# Substitutions in a minibinder against a Bacillaceae radical SAM protein

The target was a radical SAM protein from Bacillaceae, or possibly one domain of it.

Target sequence: METYFVHDKRLGIDIPRLEYDWDSYTEKDQSAILLRWEEIRGTIPDRVKELEGKINDKLSELNEEENFEKSCTLNDEISELASCINDLWIYFRTNEELTSKPHR

Starting binder: SKEEAIRALEARIRTPKIMADKFEEIIEEIEEEEEEEEGEEEGEEEERMIELMEAVVDILRQSAEQLEMIIERLKRLE

Backbone model:
Amino acid sequence: METYFVHDKRLGIDIPRLEYDWDSYTEKDQSAILLRWEEIRGTIPDRVKELEGKINDKLSELNEEENFEKSCTLNDEISELASCINDLWIYFRTNEELTSKPHR
Amino acid sequence: SKEEAIRALEARIRTPKIMADKFEEIIEEIEEEEEEEEGEEEGEEEERMIELMEAVVDILRQSAEQLEMIIERLKRLE
């Protein structure tokens, strides 16, 4: 299974990475890949909740911060975490076929 | 310079506002899909997702408000 997935450190989940067209995999491999991806997708809501907690903590820090540069840094971190949440929701809502993941 | 700091802040304010607007559009699209579909089930996970996205929108808007307050302090000759 590790050969079909790569860990995305930014998102905190494993993302499918297939070297060949979907149809070139055996039915056994296809079933295993789909099952694993379903397991990973099932963890996305919990991961989003974890990131929302981090954003909320950083907002609390921002509300108390008086230093201009630190305020900018906190805002940048909040924006990056929100971007991660957006990407996770795309994976969760849009169940793209594994065969349609373009290499661009 | 104080003017350069204000410009940097004004540029940074746009990011969380744009992201909040984007998230609100996604929420509205989901709610419109629910209206078109009369189904009642399968709403628990979607409702959880909507609630989480609404929380993120609120946080993004609060972040922008904090930056606006900092800008106002800088403009008042700080």

All structures and binding effects described here were computed rather than measured, and the predictions may be mistaken.

## Around the target's L59 and F68

When I59V and Q66K were introduced into the binder's second helix, predicted binding stayed about the same. I59 had rested against the target's I55, N56 and L59, and the shorter valine kept all but N56. K66 still lay against target L62 and N63, with its hydrogen bond now going to the N63 backbone. The starting design remained the incumbent, the best design so far.

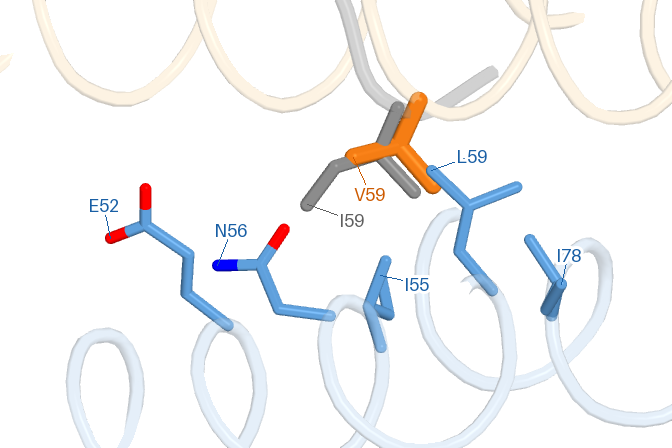
I59V beside target I55, N56 and L59, with the old side chain gray, the new one orange and target residues blue. Each close-up shows one of several predicted models, with close polar atoms joined by dashes; the discussion ignores those that don't recur across predictions.

Against the target, L9T in the first helix made for an essentially unchanged binder in the prediction. Threonine touched target F68 and C72, as leucine had. Elsewhere, binder E29 gained a salt bridge with target R93, and binder L67 and I70 met target S71 and F68. These extra contacts brought no clear benefit, and L9 stayed.

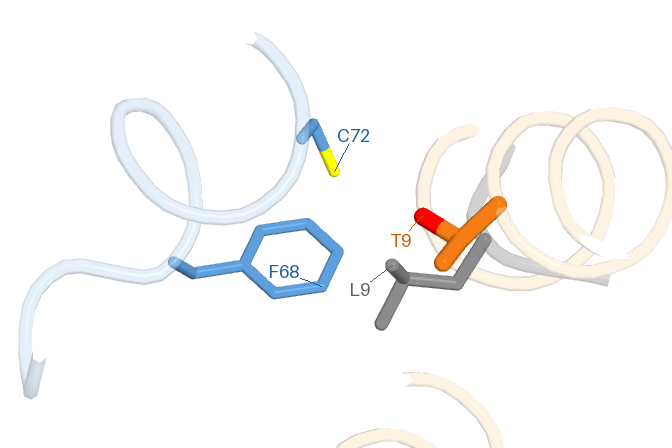
L9T next to target F68 and C72.

Grafting P16L and I59F onto the incumbent loosened its predicted grip. P16 had only grazed target N75 and S79, while I59 had fitted against target I55, N56 and L59. The variant could not be placed reliably on the target. A phenylalanine ring may have crowded a site that accepted isoleucine and valine, but the leucine could also have been responsible. Both were dropped.

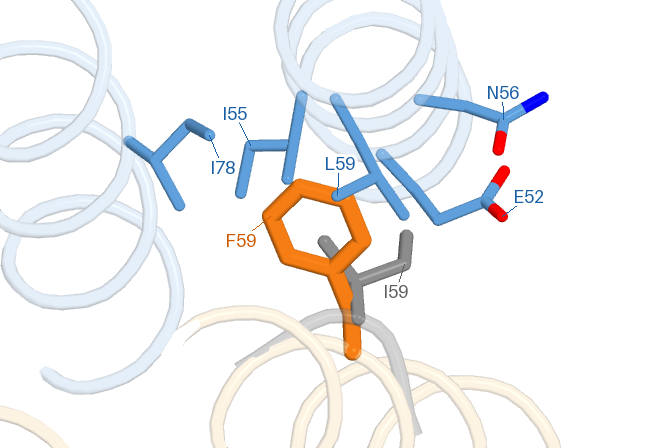
I59F among target I55, N56 and L59, with the variant laid onto the earlier design's pose.

The binder was next changed by Q62L in the second helix, with no net effect on modelled binding. Glutamine and leucine both leaned on target L59. Pairing two leucines might seem attractive, but the substitution reached no new partner, and Q62 was retained.

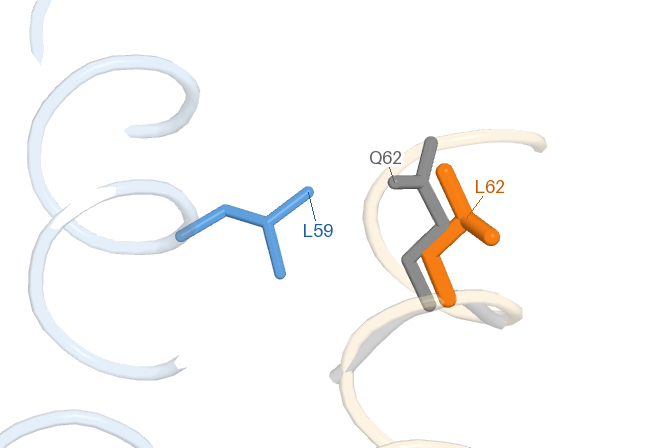
Q62L against target L59.

## Along the target helix from F92 to N75

The predicted affinity conferred by M49S trailed that of the incumbent. From the second helix, M49 had lain against the target's aromatic W89 and F92. With serine, no dependable binding arrangement emerged. A short polar side chain probably could not cover those rings as a long, flexible, nonpolar one did, and methionine stayed.

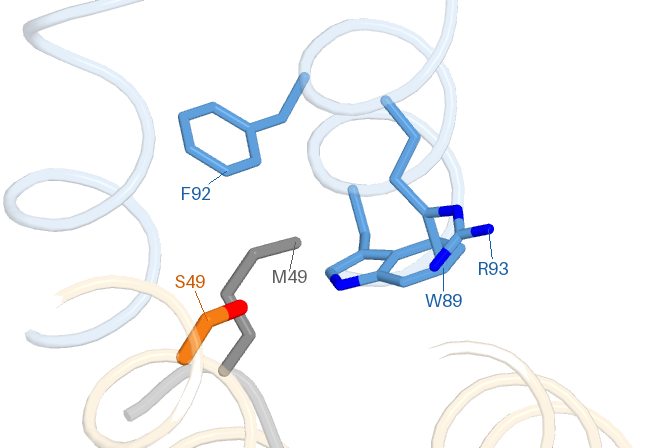
M49S near target W89, F92 and R93.

With M19F in the first helix and R48Q in the second, binding was expected to stay about the same. F19 preserved methionine's contacts with target A82 and S83 and extended to N86. Neither arginine nor glutamine at binder position 48 engaged the target consistently. The wider reach gave this pair no advantage, so the incumbent stood.

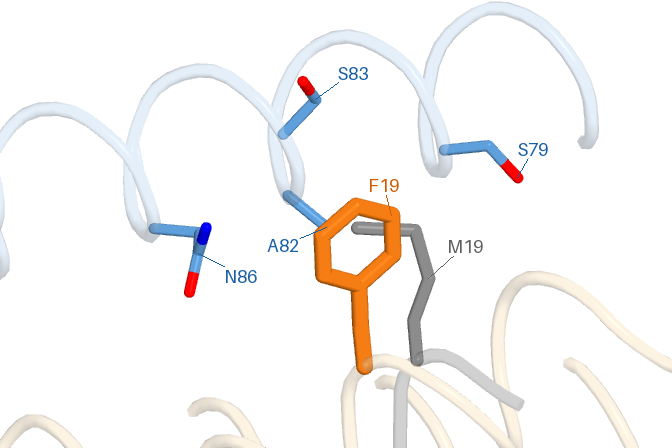
M19F alongside target A82, S83 and N86.

S63L and R73A, both in the second helix, made for a worse predicted binder. S63 had hydrogen-bonded to target N75, whereas R73 had scarcely reached target E66. The variant's position on the target was uncertain. Replacing a small hydroxyl-bearing side chain with a bulkier one unable to hydrogen-bond was the likelier cause, although the two substitutions were not separated. Neither was kept.

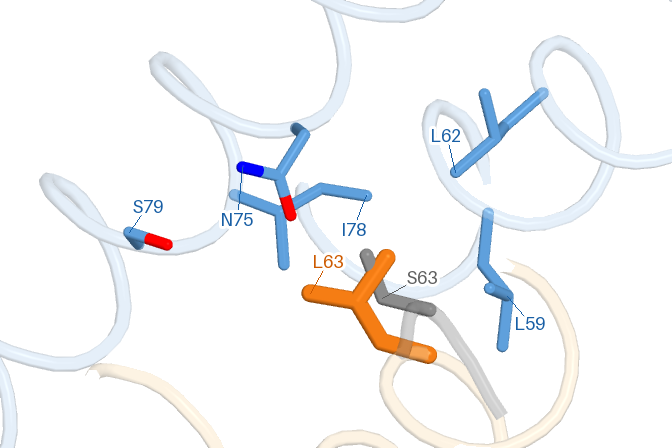
S63L with target N75 and nearby L59, L62, I78 and S79.

## Around the target's W89 and N86

Adding I30M and A55S to the incumbent improved its modelled grip. In the first helix, I30 had only brushed target R93, while the longer methionine settled against W89. In the second, S55 kept alanine's contact with target E52 and added a hydrogen bond to it. Each substitution suited its neighbor, a nonpolar chain for a ring and a hydroxyl for a carboxylate, so either could have helped. This variant became the incumbent.

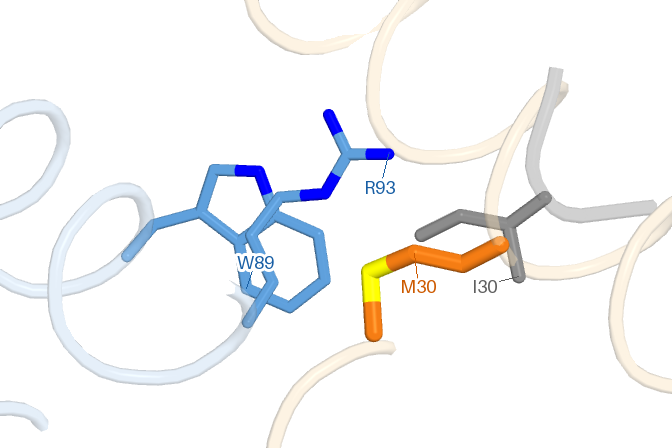
I30M near target W89 and R93.

The binder was then changed by M30I and M49L, and predicted binding was impaired. The restored isoleucine touched target W89, as M30 had. L49 retained methionine's contacts in this incumbent, target P45, V48 and F92, and added W89. Binder R48 also gained contact with target P45 and a salt bridge with D46. The contacts did not explain the decline, though unbranched methionine may have fitted better at one or both positions. Both methionines stayed.

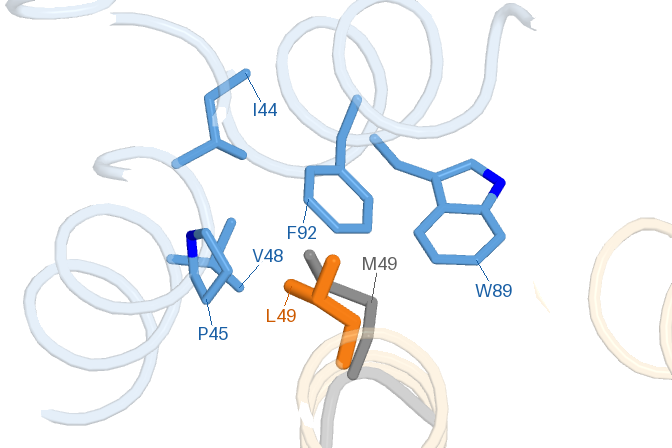
M49L among target P45, V48, W89 and F92.

The computed affinity conferred by I26Y far exceeded that of the incumbent. This first-helix isoleucine had touched only target W89. Tyrosine kept that contact, lay against N86 and hydrogen-bonded to it. Binder M30 also reached target F92 and R93, and binder R48 paired with D46, while binder L9 and M19 lost touch with F68 and S79, respectively. Tyrosine probably suited the site because it offered both a broad ring and a polar tip. The variant took over as incumbent.

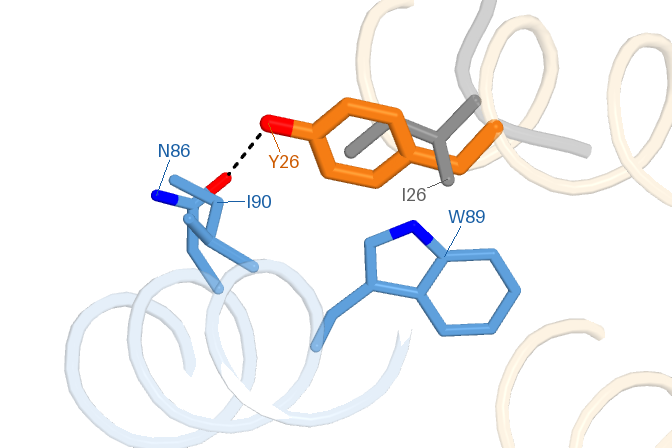
I26Y beside target N86, W89 and I90.

When K22L and Y26D were introduced into the first helix, predicted binding weakened sharply. K22 had been marginally in touch with target N86, and leucine found no stable partner. D26 still touched W89 but lost both the packing and the hydrogen bond with N86, and binder F23 lost target I85. Putting a short, charged group in place of the ring probably did most of the damage, though K22L may have contributed. Both were discarded.

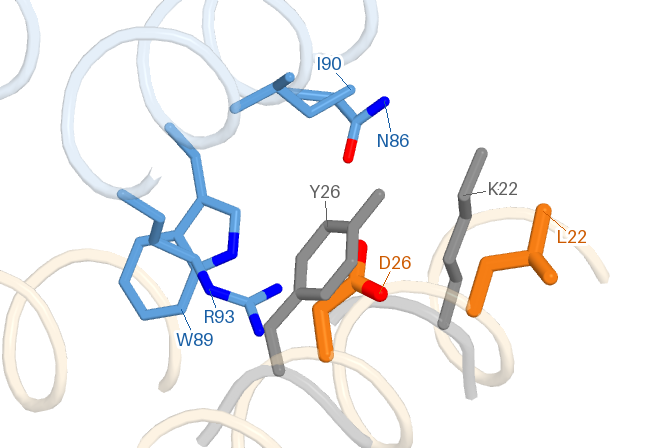
Y26D and K22L near target N86, W89, I90 and R93.

## The target's central helix, from F68 to W89

A5R and M19F, both in the first helix, made for a better predicted binder. Arginine rested on target F68, as alanine had, and its long chain may have covered the ring more fully. F19 again added N86 to the contacts with target A82 and S83. Binder L9 regained F68, and binder T15 met target S79. M19F had been neutral alongside R48Q in an earlier background, so the gain could have come from R5 or from the new setting of F19. Both entered the incumbent.

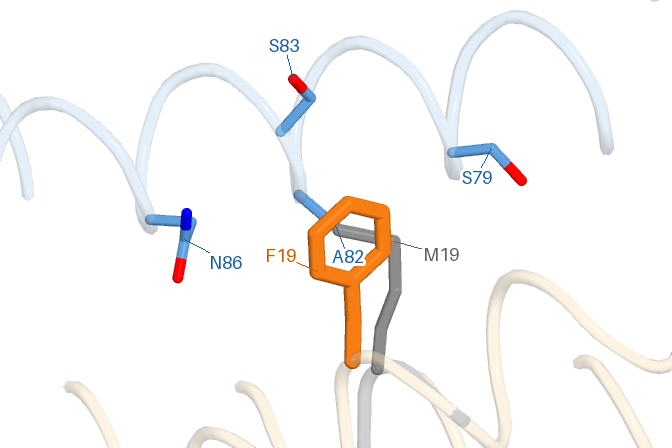
M19F against target S79, A82, S83 and N86.

Grafting Y26N onto the incumbent loosened its expected grip. Like aspartate, asparagine touched target W89 but gave up the packing and hydrogen bond with N86. This substitution came alone and carried no charge, which suggested that tyrosine's length and ring mattered, and that hydrogen-bonding ability was insufficient without them. Y26 stayed.

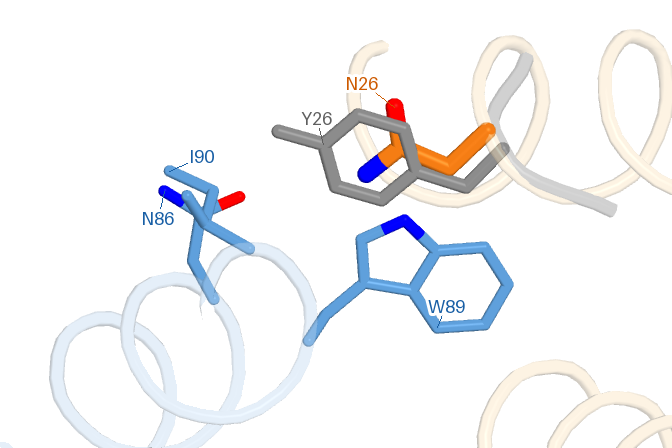
Y26N near target N86, W89 and I90.

The binder was changed by M53L in the second helix, with no net effect predicted. Methionine had nestled against target I85 and W89, whereas leucine only skimmed them. The thinner contact at little cost suggested that this position contributed modestly. The incumbent was unchanged.

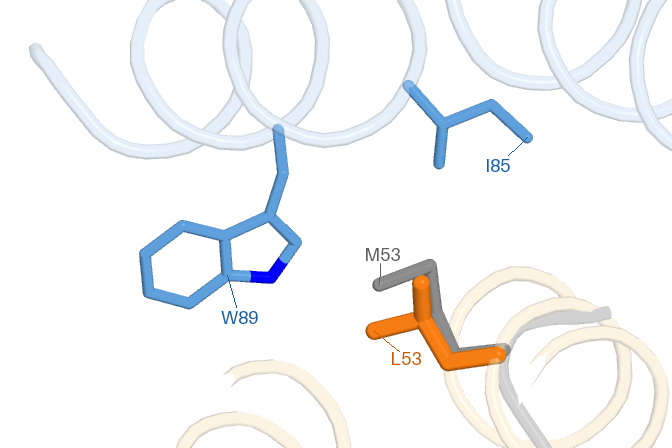
M53L beside target I85 and W89.

The predicted affinity conferred by P16D, K22I and M53L together exceeded that of the incumbent. P16 had grazed target N75 and S79, and aspartate now hydrogen-bonded to N75. I22 stayed as marginal to N86 as lysine had been, and L53 rested on W89 without I85. Binder R12 exchanged a backbone hydrogen bond to N75 for packing against it, while binder T15 and F19 lost their hold on S79 and N86, respectively.

Since M53L alone had been neutral, P16D was a plausible contributor, both through its hydrogen bond and because proline tends to distort a helix. No variant isolated it, however. All three substitutions were carried forward.

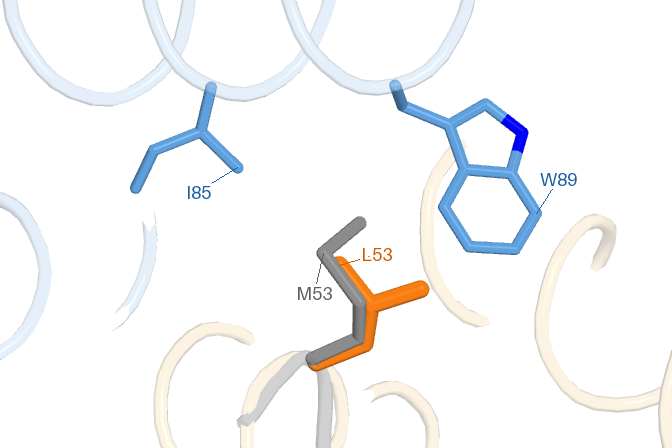
M53L with target I85 and W89, as part of the triple substitution.

## The target's N63, D76 and S79

With R14A, R48K and Q66K introduced, modelled binding stayed about the same. Binder position 14, in the first helix, had no regular partner before or after. K48 gave up arginine's contact with target P45 and salt bridge with D46. K66 kept target L62 and N63 and added hydrogen bonds to the backbone of N63 and E65. Binder M49, L52 and L67 lost target F92, V48 and L62, respectively. Gains and losses may have cancelled, and none of the substitutions was adopted.

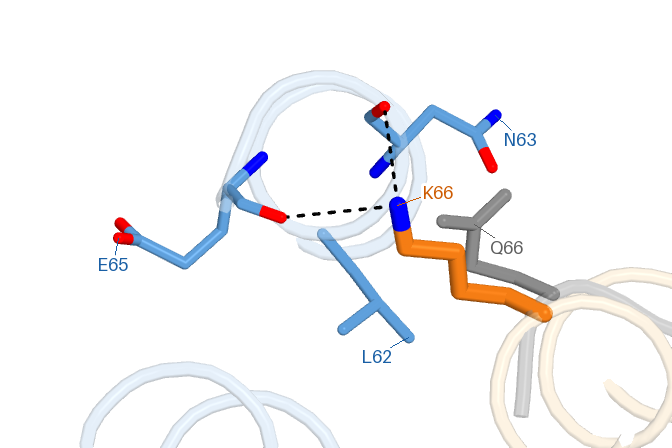
Q66K near target L62, N63 and E65.

R12E, F19L and L60M made for a worse binder in the prediction. R12 had lain against target C72 and N75 and formed a salt bridge with D76. Glutamate hydrogen-bonded to N75 but placed a negative charge close to D76. L19 traded target A82 and S83 for S79, while M60, in the second helix, added I78 to leucine's contact with A82. Binder D16 gained a hydrogen bond to S79, and binder V56 lost target I85. Charge repulsion was a likely cause, though the smaller residue at 19 could have shared the blame. The incumbent held.

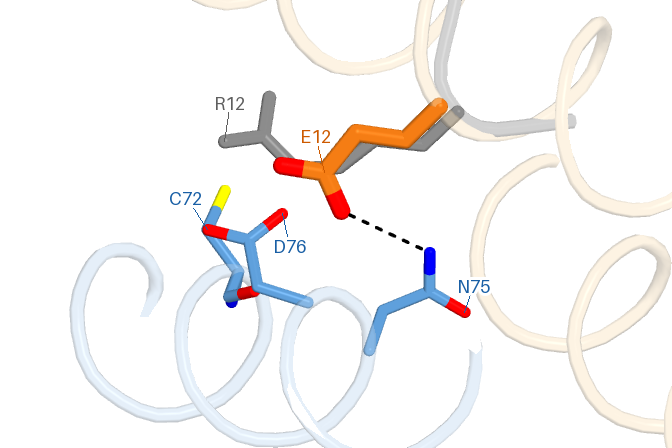
R12E beside target C72, N75 and D76.

Grafting T15L and E46L onto the incumbent left its predicted grip about the same. Binder positions 15 and 46, in the first and second helices, hardly reached target S79 and R93, respectively, before or after. Binder M30 lost its contact with W89. Nonpolar side chains at these fringe positions apparently found little to cover, and neither was kept.

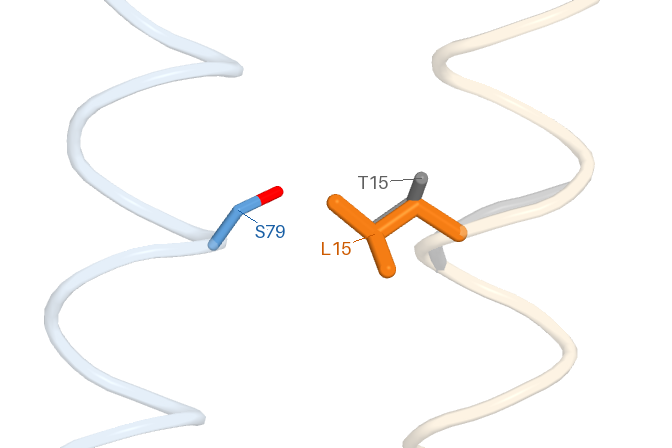
T15L near target S79.

## The whole interface

The best design overall was the incumbent formed by adding P16D, K22I and M53L, which also carried A5R, M19F, I26Y, I30M and A55S. It was predicted to bind far better than the starting design, with a confidently modelled interface.

Final binder: SKEERIRALEARIRTDKIFADIFEEYIEEMEEEEEEEEGEEEGEEEERMIELLESVVDILRQSAEQLEMIIERLKRLE

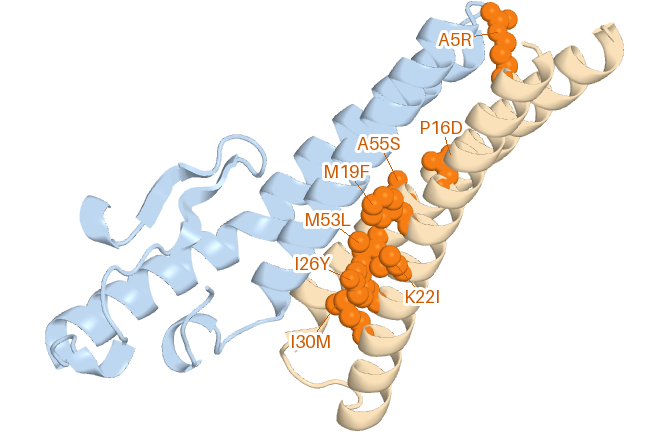
The final complex, with the target pale blue, the binder pale orange and side chains that differ from the start as orange spheres.

The predictions most clearly favored tyrosine at binder position 26, where it could lie against target W89 and hydrogen-bond to N86. They also favored a long nonpolar side chain at 49, covering target W89 and F92. Methionines at both 30 and 49 did better than the isoleucine and leucine pair.

Other preferences rested on combined substitutions and were less certain. Binder R12 complemented target D76, while D16 and S63 offered hydrogen bonds to N75, and S55 offered one to E52. Binder F19 covered target A82 and S83, and R5 lay on F68. At binder position 59, an aliphatic side chain suited the patch formed by target I55 and L59.

The predictions argued against short polar residues at binder positions 26 and 49 and, more tentatively, against negative charge at 12 or extra bulk at 59 and 63. Leucine at 15, 46 or 62 brought no expected benefit. What they favored was packing around the target's aromatic rings, combined with polar groups placed to reach N86, N75, D76 and E52.